Interviewer: The starting design is a nanobody against the Holliday junction resolvase RuvX.

Target: MRKLALDIGAASCGFAITDEQEIISSSLINLKFPENDFERIYEQIKIYLSEYKIDGLVIGYPLKIDGSKSSTTLMVEEVTERIKEIFNLPILFVNEQYSTKKAHWSND

Nanobody: QVQLQESGGGLVQAGGSLRLSCAASGNIDINYPMGWYRQAPGKEREFVAAIWSDGFAFYADSVKGRFTISRDNAKNTVYLQMNSLKPEDTAVYYCASGYHEYWGQGTQVTVSS

The two are predicted to dock like this:
């Protein structure tokens, strides 16, 4: 099974995927869409789920514990909740620098 | 409800090792990843390592090669073996499950020079 990584933005979403042995990863697309048209993200995930056996998602996210959140943080949370509702896949949040830009994974 | 209990923190000299454990109890979905995050004073919480039930592990660059995460699915427990510890590893280490919905209370790791 593979893991799919997402970098969610207001008008774009970067995608990366592992190989089937989950040893290496490769970039997919950087999807562009009209600002806040997040349905395009869900449609693209459906396409990848039809093409690959994916059993988990990795999403870049600012990992803060204070009570304040940026508009970007709130947007990622809302989109992620919708992804969870639609796909019911396990999700791991990582610091933004470890998502699709740092597509270096290990299976051990 | 899910409860997470960390253990294994403490004081260690630079170059030393510690092994953290996190036991999960309650209504656990084994398919969700479990992992470790840490926070040093005055800094933002940062991702350390996580592992899925199939054994897929993901590490922050700063700990890769020094830390090893493992998982016992039957016990709903994850372990973090921390080797070659450095003073910059000093932090409260938090266990987390789900997409950060459940957190433990944290365990202090202090690495002296």
């Amino acid at each position: 099974m593979r893991k799919l990584a997402l970098d969610i933005g207001a008008a774009s979403c970067g995608f990366a995927i592992t190989d089937e042995q989950e040893i290496i990863s490769s970039s997919l697309i950087n999807l562009k869409f009209p600002e806040n048209d997040f349905e395009r993200i869900y449609e693209q995930i459906k396409i990848y789920l039809s093409e690959y056996k994916i059993d988990g998602l990795v999403i870049g996210y600012p990992l803060k514990i204070d009570g304040s959140k940026s508009s970007t943080t709130l947007m990622v949370e809302e989109v992620t909740e919708r992804i969870k509702e639609i796909f019911n896949l396990p999700i791991l949040f990582v610091n933004e620098q470890y998502s699709t830009k740092k597509a270096h994974w290990s299976n051990d | 409800q899910v409860q997470l209990q960390e253990s294994g923190g403490g004081l260690v000299q630079a170059g030393g090792s510690l092994r953290l454990s996190c036991a999960a109890s309650g209504n656990i979905d084994i398919n969700y990843p479990m992992g470790w995050y840490r926070q040093a004073p005055g800094k933002e919480r940062e991702f350390v390592a996580a592992i899925w039930s199939d054994g897929f592990a993901f590490y922050a660059d700063s700990v890769k090669g020094r830390f090893t995460i493992s998982r016992d699915n039957a016990k709903n427990t994850v372990y973090l073996q921390m080797n070659s510890l450095k003073p910059e590893d000093t932090a409260v280490y938090y266990c987390a499950s789900g997409y950060h919905e459940y957190w433990g209370q944290g365990t202090q790791v202090t690495v002296s020079s």

How does it sit?

Designer: Its framework and CDR loops cover the target's I91 to V94 strand and neighbouring loops. Numbering runs sequentially along each chain; mutated residues are the binder's, and their partners the target's. All structures and outcomes are computed predictions about the interface, not measurements.

Interviewer: Take G55->I with Y59->V in CDR2. G55 grazes N107, while Y59 brushes S106 and D108. What effect is expected?

Designer: It is expected to diminish binding greatly. No reliable pose emerges. Those contacts are marginal, so the loop's shape may be what suffers.

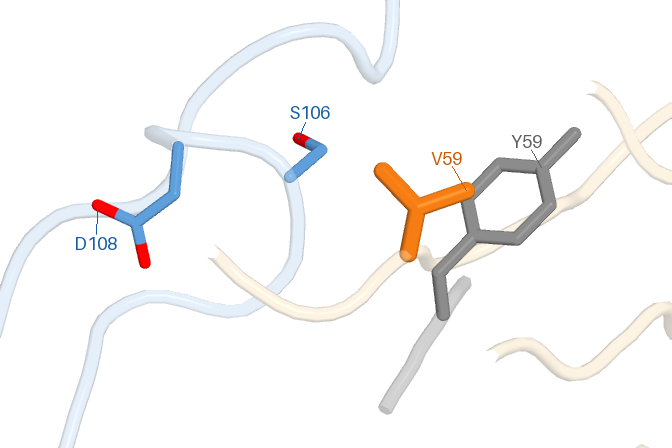
Y59->V near target S106 and D108, with the old side chain gray, the new orange and the target blue. Each close-up shows one of several predicted models, with close polar atoms joined by dashes; some don't hold up in repeat predictions, and the text doesn't count them.

Interviewer: Next, D54->R with H100->L. CDR2's D54 pairs with K3 but lies near acidic E22 and D55; CDR3's H100 rests against Y61 and F93. Weaker or stronger?

Designer: Stronger, most likely, making this the template for further mutations. R54 forms a salt bridge with D55, and L100 keeps both aromatic partners. Binder G98 gains a backbone hydrogen bond with F93 and binder Y32 meets I91, though binder Q39 leaves I65. Relieved repulsion and hydrophobic packing could both contribute.

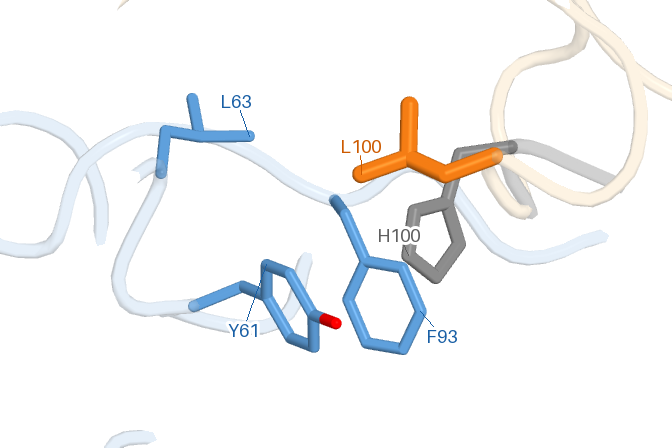
H100->L beside target Y61, L63 and F93.

Interviewer: CDR1's Y32 touches P90 and I91 and hydrogen-bonds to L89's backbone. Would Y32->N loosen the grip?

Designer: No, the predicted grip tightens, and this becomes the template. N32 only skims P90, and binder P33 loses its packing with I91, so the contacts don't explain the gain.

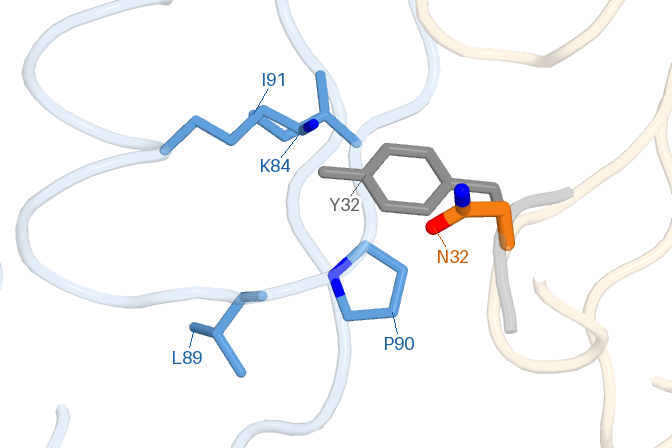
Y32->N near target L89, P90 and I91.

Interviewer: Now A57->I with Y99->H. CDR2's A57 shares a backbone hydrogen bond with S106. CDR3's Y99 lies against T80, K84, I91 and F93, hydrogen-bonding to E81 and I91's backbone. What's the outcome?

Designer: A predicted reduction in binding. I57 trades the S106 bond for contact with D108. H99 keeps I91 and F93 but loses T80, E81 and K84. Either loss could be responsible.

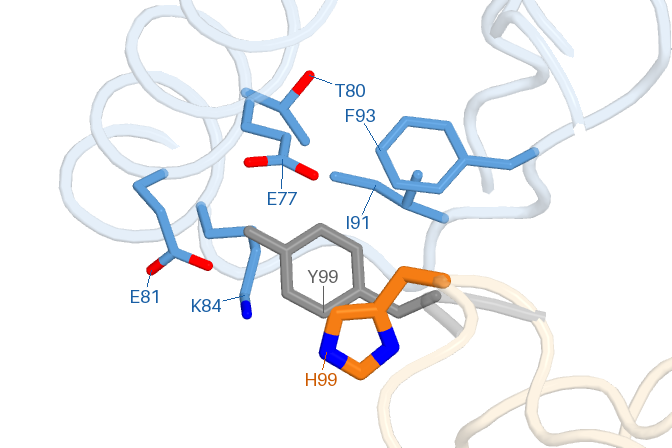
Y99->H among target T80, E81, K84, I91 and F93.

Interviewer: G55->F with L100->I changes a glycine lacking steady contacts and the leucine against Y61 and F93. Is affinity gained or lost?

Designer: Much of the predicted affinity is lost, and the placement is uncertain. The loop may need glycine's flexibility, or isoleucine's branching may fit poorly.

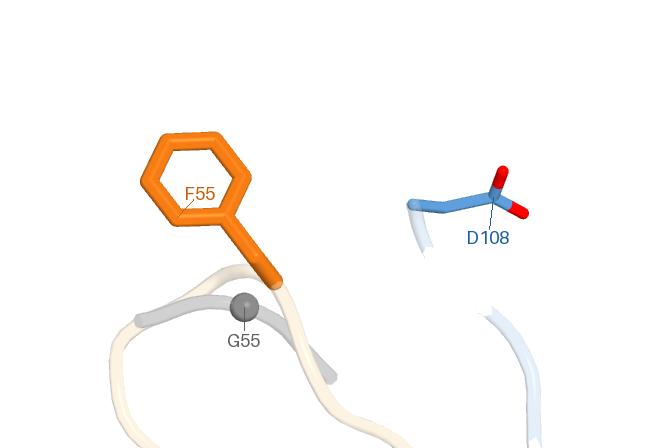
G55->F overlaid on the earlier pose, near target D108.

Interviewer: CDR2's A50 touches L92, and L100 meets Y61 and F93. Is A50->V with L100->Y an improvement?

Designer: No, it's a large predicted setback, without a dependable pose. Both side chains grow, so crowding is plausible.

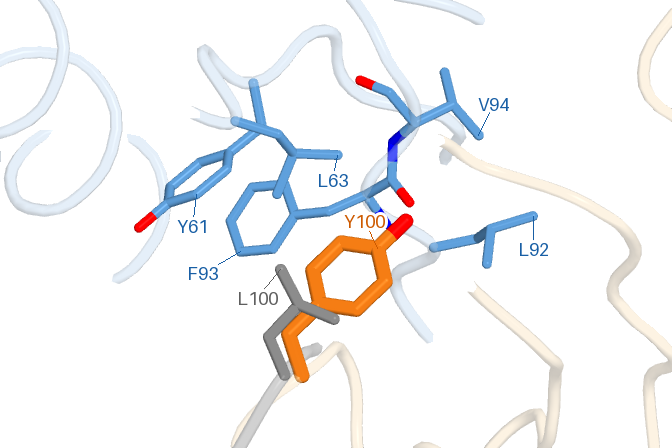
L100->Y overlaid on the earlier pose, near target Y61, L63 and F93.

Interviewer: CDR1's P33 contacts L92, while CDR2's F56 leans on E22 and N107. What should P33->F with F56->Y do?

Designer: It is expected to weaken binding sharply. No convincing arrangement appears. Replacing rigid proline may reshape CDR1, though tyrosine's added hydroxyl could also matter.

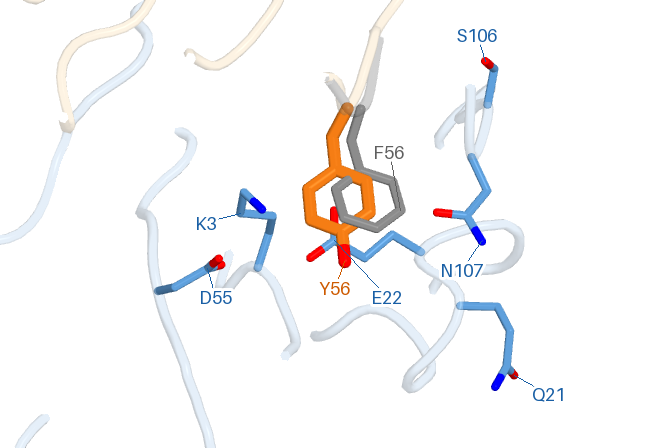
F56->Y overlaid on the earlier pose, near target K3, E22 and N107.

Interviewer: Y99 spans T80, E81, K84, I91 and F93, with L100 against Y61 and F93. Is Y99->M with L100->Y weaker or stronger than the template?

Designer: Much weaker, most likely. M99 keeps the packing but loses the hydrogen bonds to E81 and I91. Y100 adds L63 and a bond to F93's backbone, while binder G98 loses its own bond there. Added contact apparently cannot replace backbone pairing along this strand.

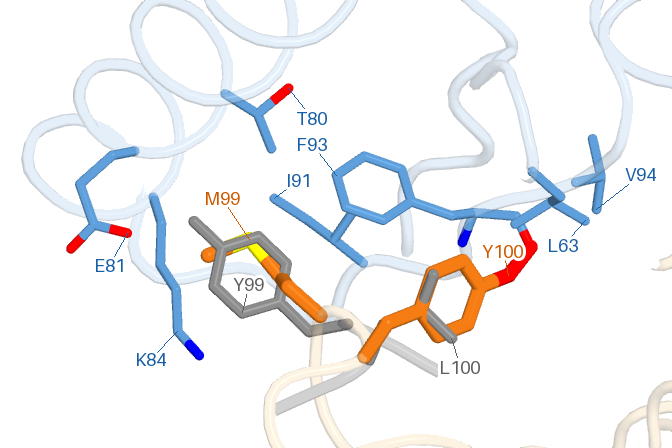
Y99->M and L100->Y near target L63, E81, K84, I91 and F93.

Interviewer: F56->N with Y99->D removes the ring against E22 and N107 and the ring reaching across T80, E81, K84, I91 and F93. Does the grip slacken?

Designer: No, the modelled grip tightens, giving a new template. N56 hydrogen-bonds to E22. D99 forms a salt bridge with K84 and retains the packing and backbone bond with I91. Polar partners may suit these charged target residues better, though neither mutation is isolated.

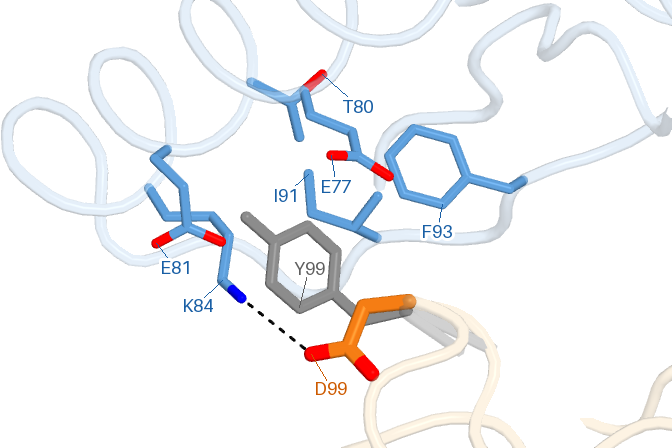
Y99->D among target E81, K84, I91 and F93.

Interviewer: CDR2's W52 nestles against K3, G56, V58, P90 and L92, and D99 holds K84 and I91. What comes of W52->Y with D99->Y?

Designer: A large reduction in predicted binding, with no trustworthy pose. Earlier templates accommodate Y99, so suspicion falls on the smaller ring at 52, although the K84 salt bridge is also sacrificed.

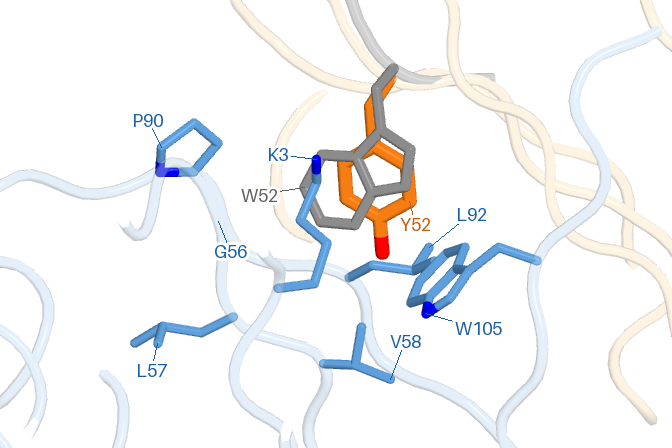
W52->Y overlaid on the earlier pose, near target K3, V58, P90 and L92.

Interviewer: W52->Q with A57->M replaces that same tryptophan and an alanine now just brushing S106. Does affinity rise or fall?

Designer: Computed affinity falls steeply, and the pose is unresolved. Glutamine probably cannot cover the hydrophobic patch as tryptophan does; methionine's bulk may contribute.

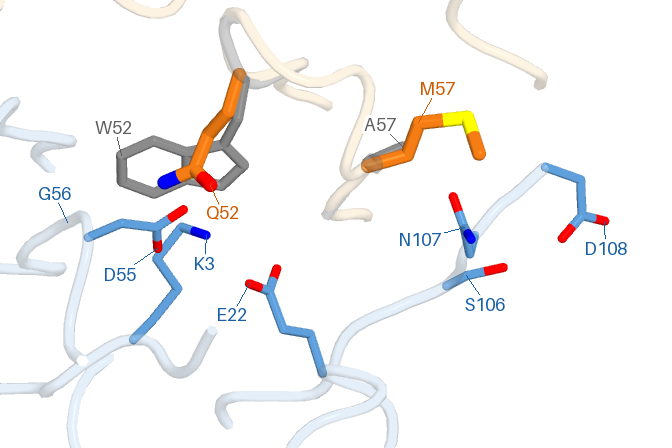
W52->Q and A57->M overlaid on the earlier pose, near target K3, G56 and S106.

Interviewer: N56 hydrogen-bonds to E22. Does N56->K improve on the template?

Designer: No, it's predicted to be on par, so N56 stays. K56 lies against E22 and hydrogen-bonds to Q21's backbone, perhaps exchanging one polar interaction for a comparable one.

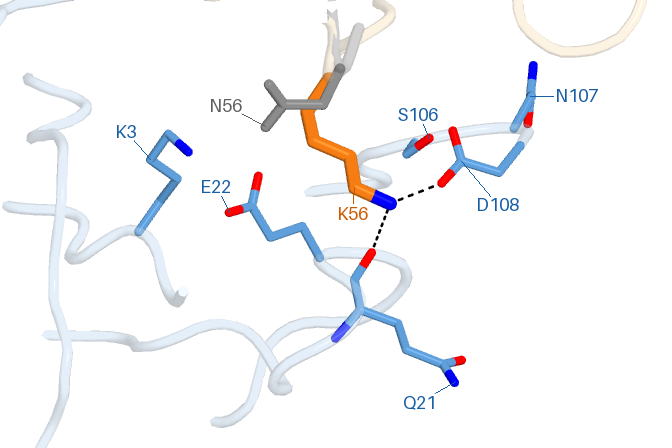
N56->K near target Q21 and E22.

Interviewer: The next step is G55->P with L100->Y. G55 skims N107, and L100 rests on Y61 and F93. What's the expected effect?

Designer: Binding is expected to drop greatly. P55 has no consistent contact, and Y100 keeps leucine's partners, so the contacts explain little. Proline may strain the loop, or tyrosine may be too large.

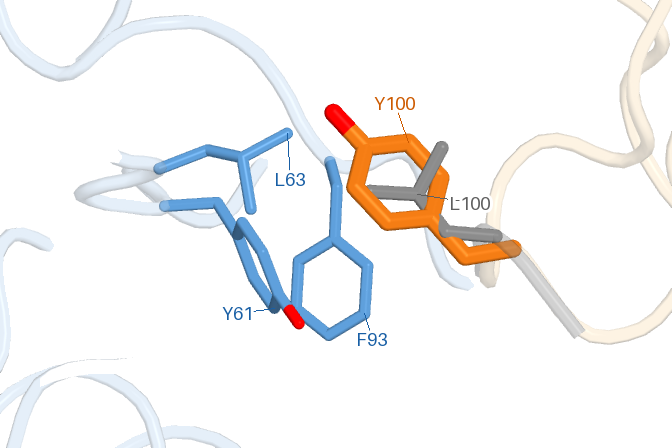
L100->Y beside target Y61, L63 and F93.

Interviewer: P33 lightly touches P90, I91 and L92, and CDR3's G98 pairs with F93's backbone. Would P33->R with G98->Y bind more weakly or more strongly?

Designer: Far more weakly, according to the prediction, which gives no settled pose. A bulky side chain at 98 could obstruct backbone pairing, and arginine may suit the nonpolar strand poorly.

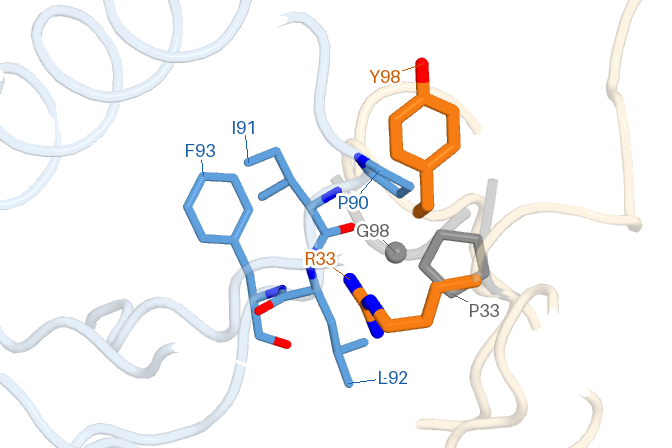
P33->R and G98->Y overlaid on the earlier pose, along target P90 to F93.

Interviewer: Would W52->I alone, at the patch formed by K3, G56, V58, P90 and L92, cost grip?

Designer: Yes, the predicted grip loosens greatly, leaving no credible placement. This isolates position 52: hydrophobicity alone seems insufficient without tryptophan's broad, flat ring.

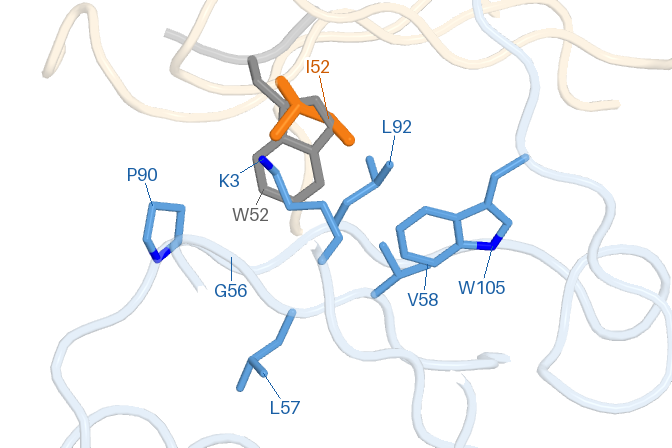
W52->I among target K3, G56, V58, P90 and L92.

Interviewer: With W52 on that patch and A57 grazing S106, what's the outcome of W52->Y with A57->P?

Designer: A large predicted reduction, with the pose again uncertain. Tyrosine may underfill the patch, while proline removes a backbone hydrogen-bond donor and could distort CDR2.

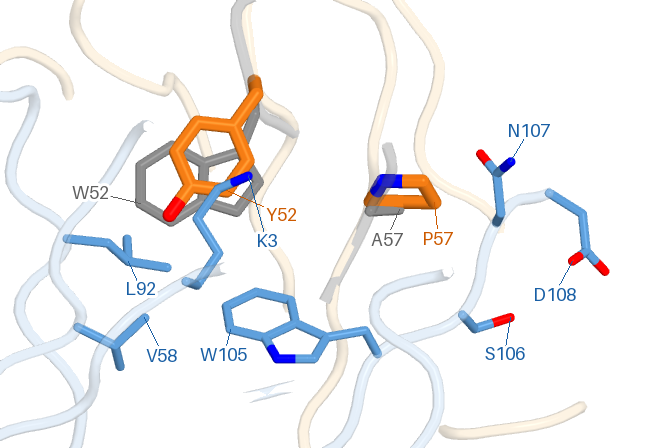
W52->Y and A57->P overlaid on the earlier pose, near target V58, L92 and S106.

Interviewer: Which design comes out best?

Designer: The one carrying Y32->N, D54->R, F56->N, Y99->D and H100->L. Its predicted binding is far better than the starting design's, with moderate confidence in the interface.

Its sequence: QVQLQESGGGLVQAGGSLRLSCAASGNIDINNPMGWYRQAPGKEREFVAAIWSRGNAFYADSVKGRFTISRDNAKNTVYLQMNSLKPEDTAVYYCASGDLEYWGQGTQVTVSS

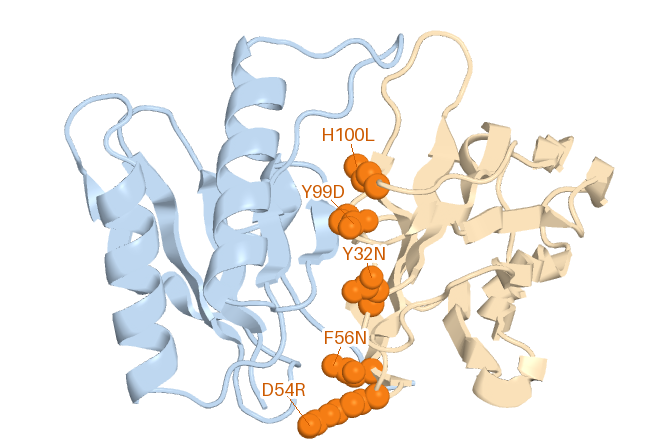
The final complex, with the target pale blue, the binder pale orange and changed side chains as orange spheres.

Interviewer: What does this target want from a binder?

Designer: The predictions favor backbone pairing from binder G98 and D99 to target F93 and I91, surrounded by hydrophobic cover. Binder W52, A50 and F47 gather around target L92, and L100 meets target Y61 and F93. Binder Y37 covers target L63, and F58 covers target V94, Y98 and W105, though neither is varied.

Around that core, they favor complementary polar groups: R54 for target D55, D99 for target K84, and asparagine or lysine at 56 for target E22. At binder position 32, asparagine is preferred to tyrosine.

The clearest thing to avoid is replacing W52. The predictions also discourage replacing binder P33, G55, A57 or G98, or putting tyrosine at 100, though that evidence comes entirely from paired mutations.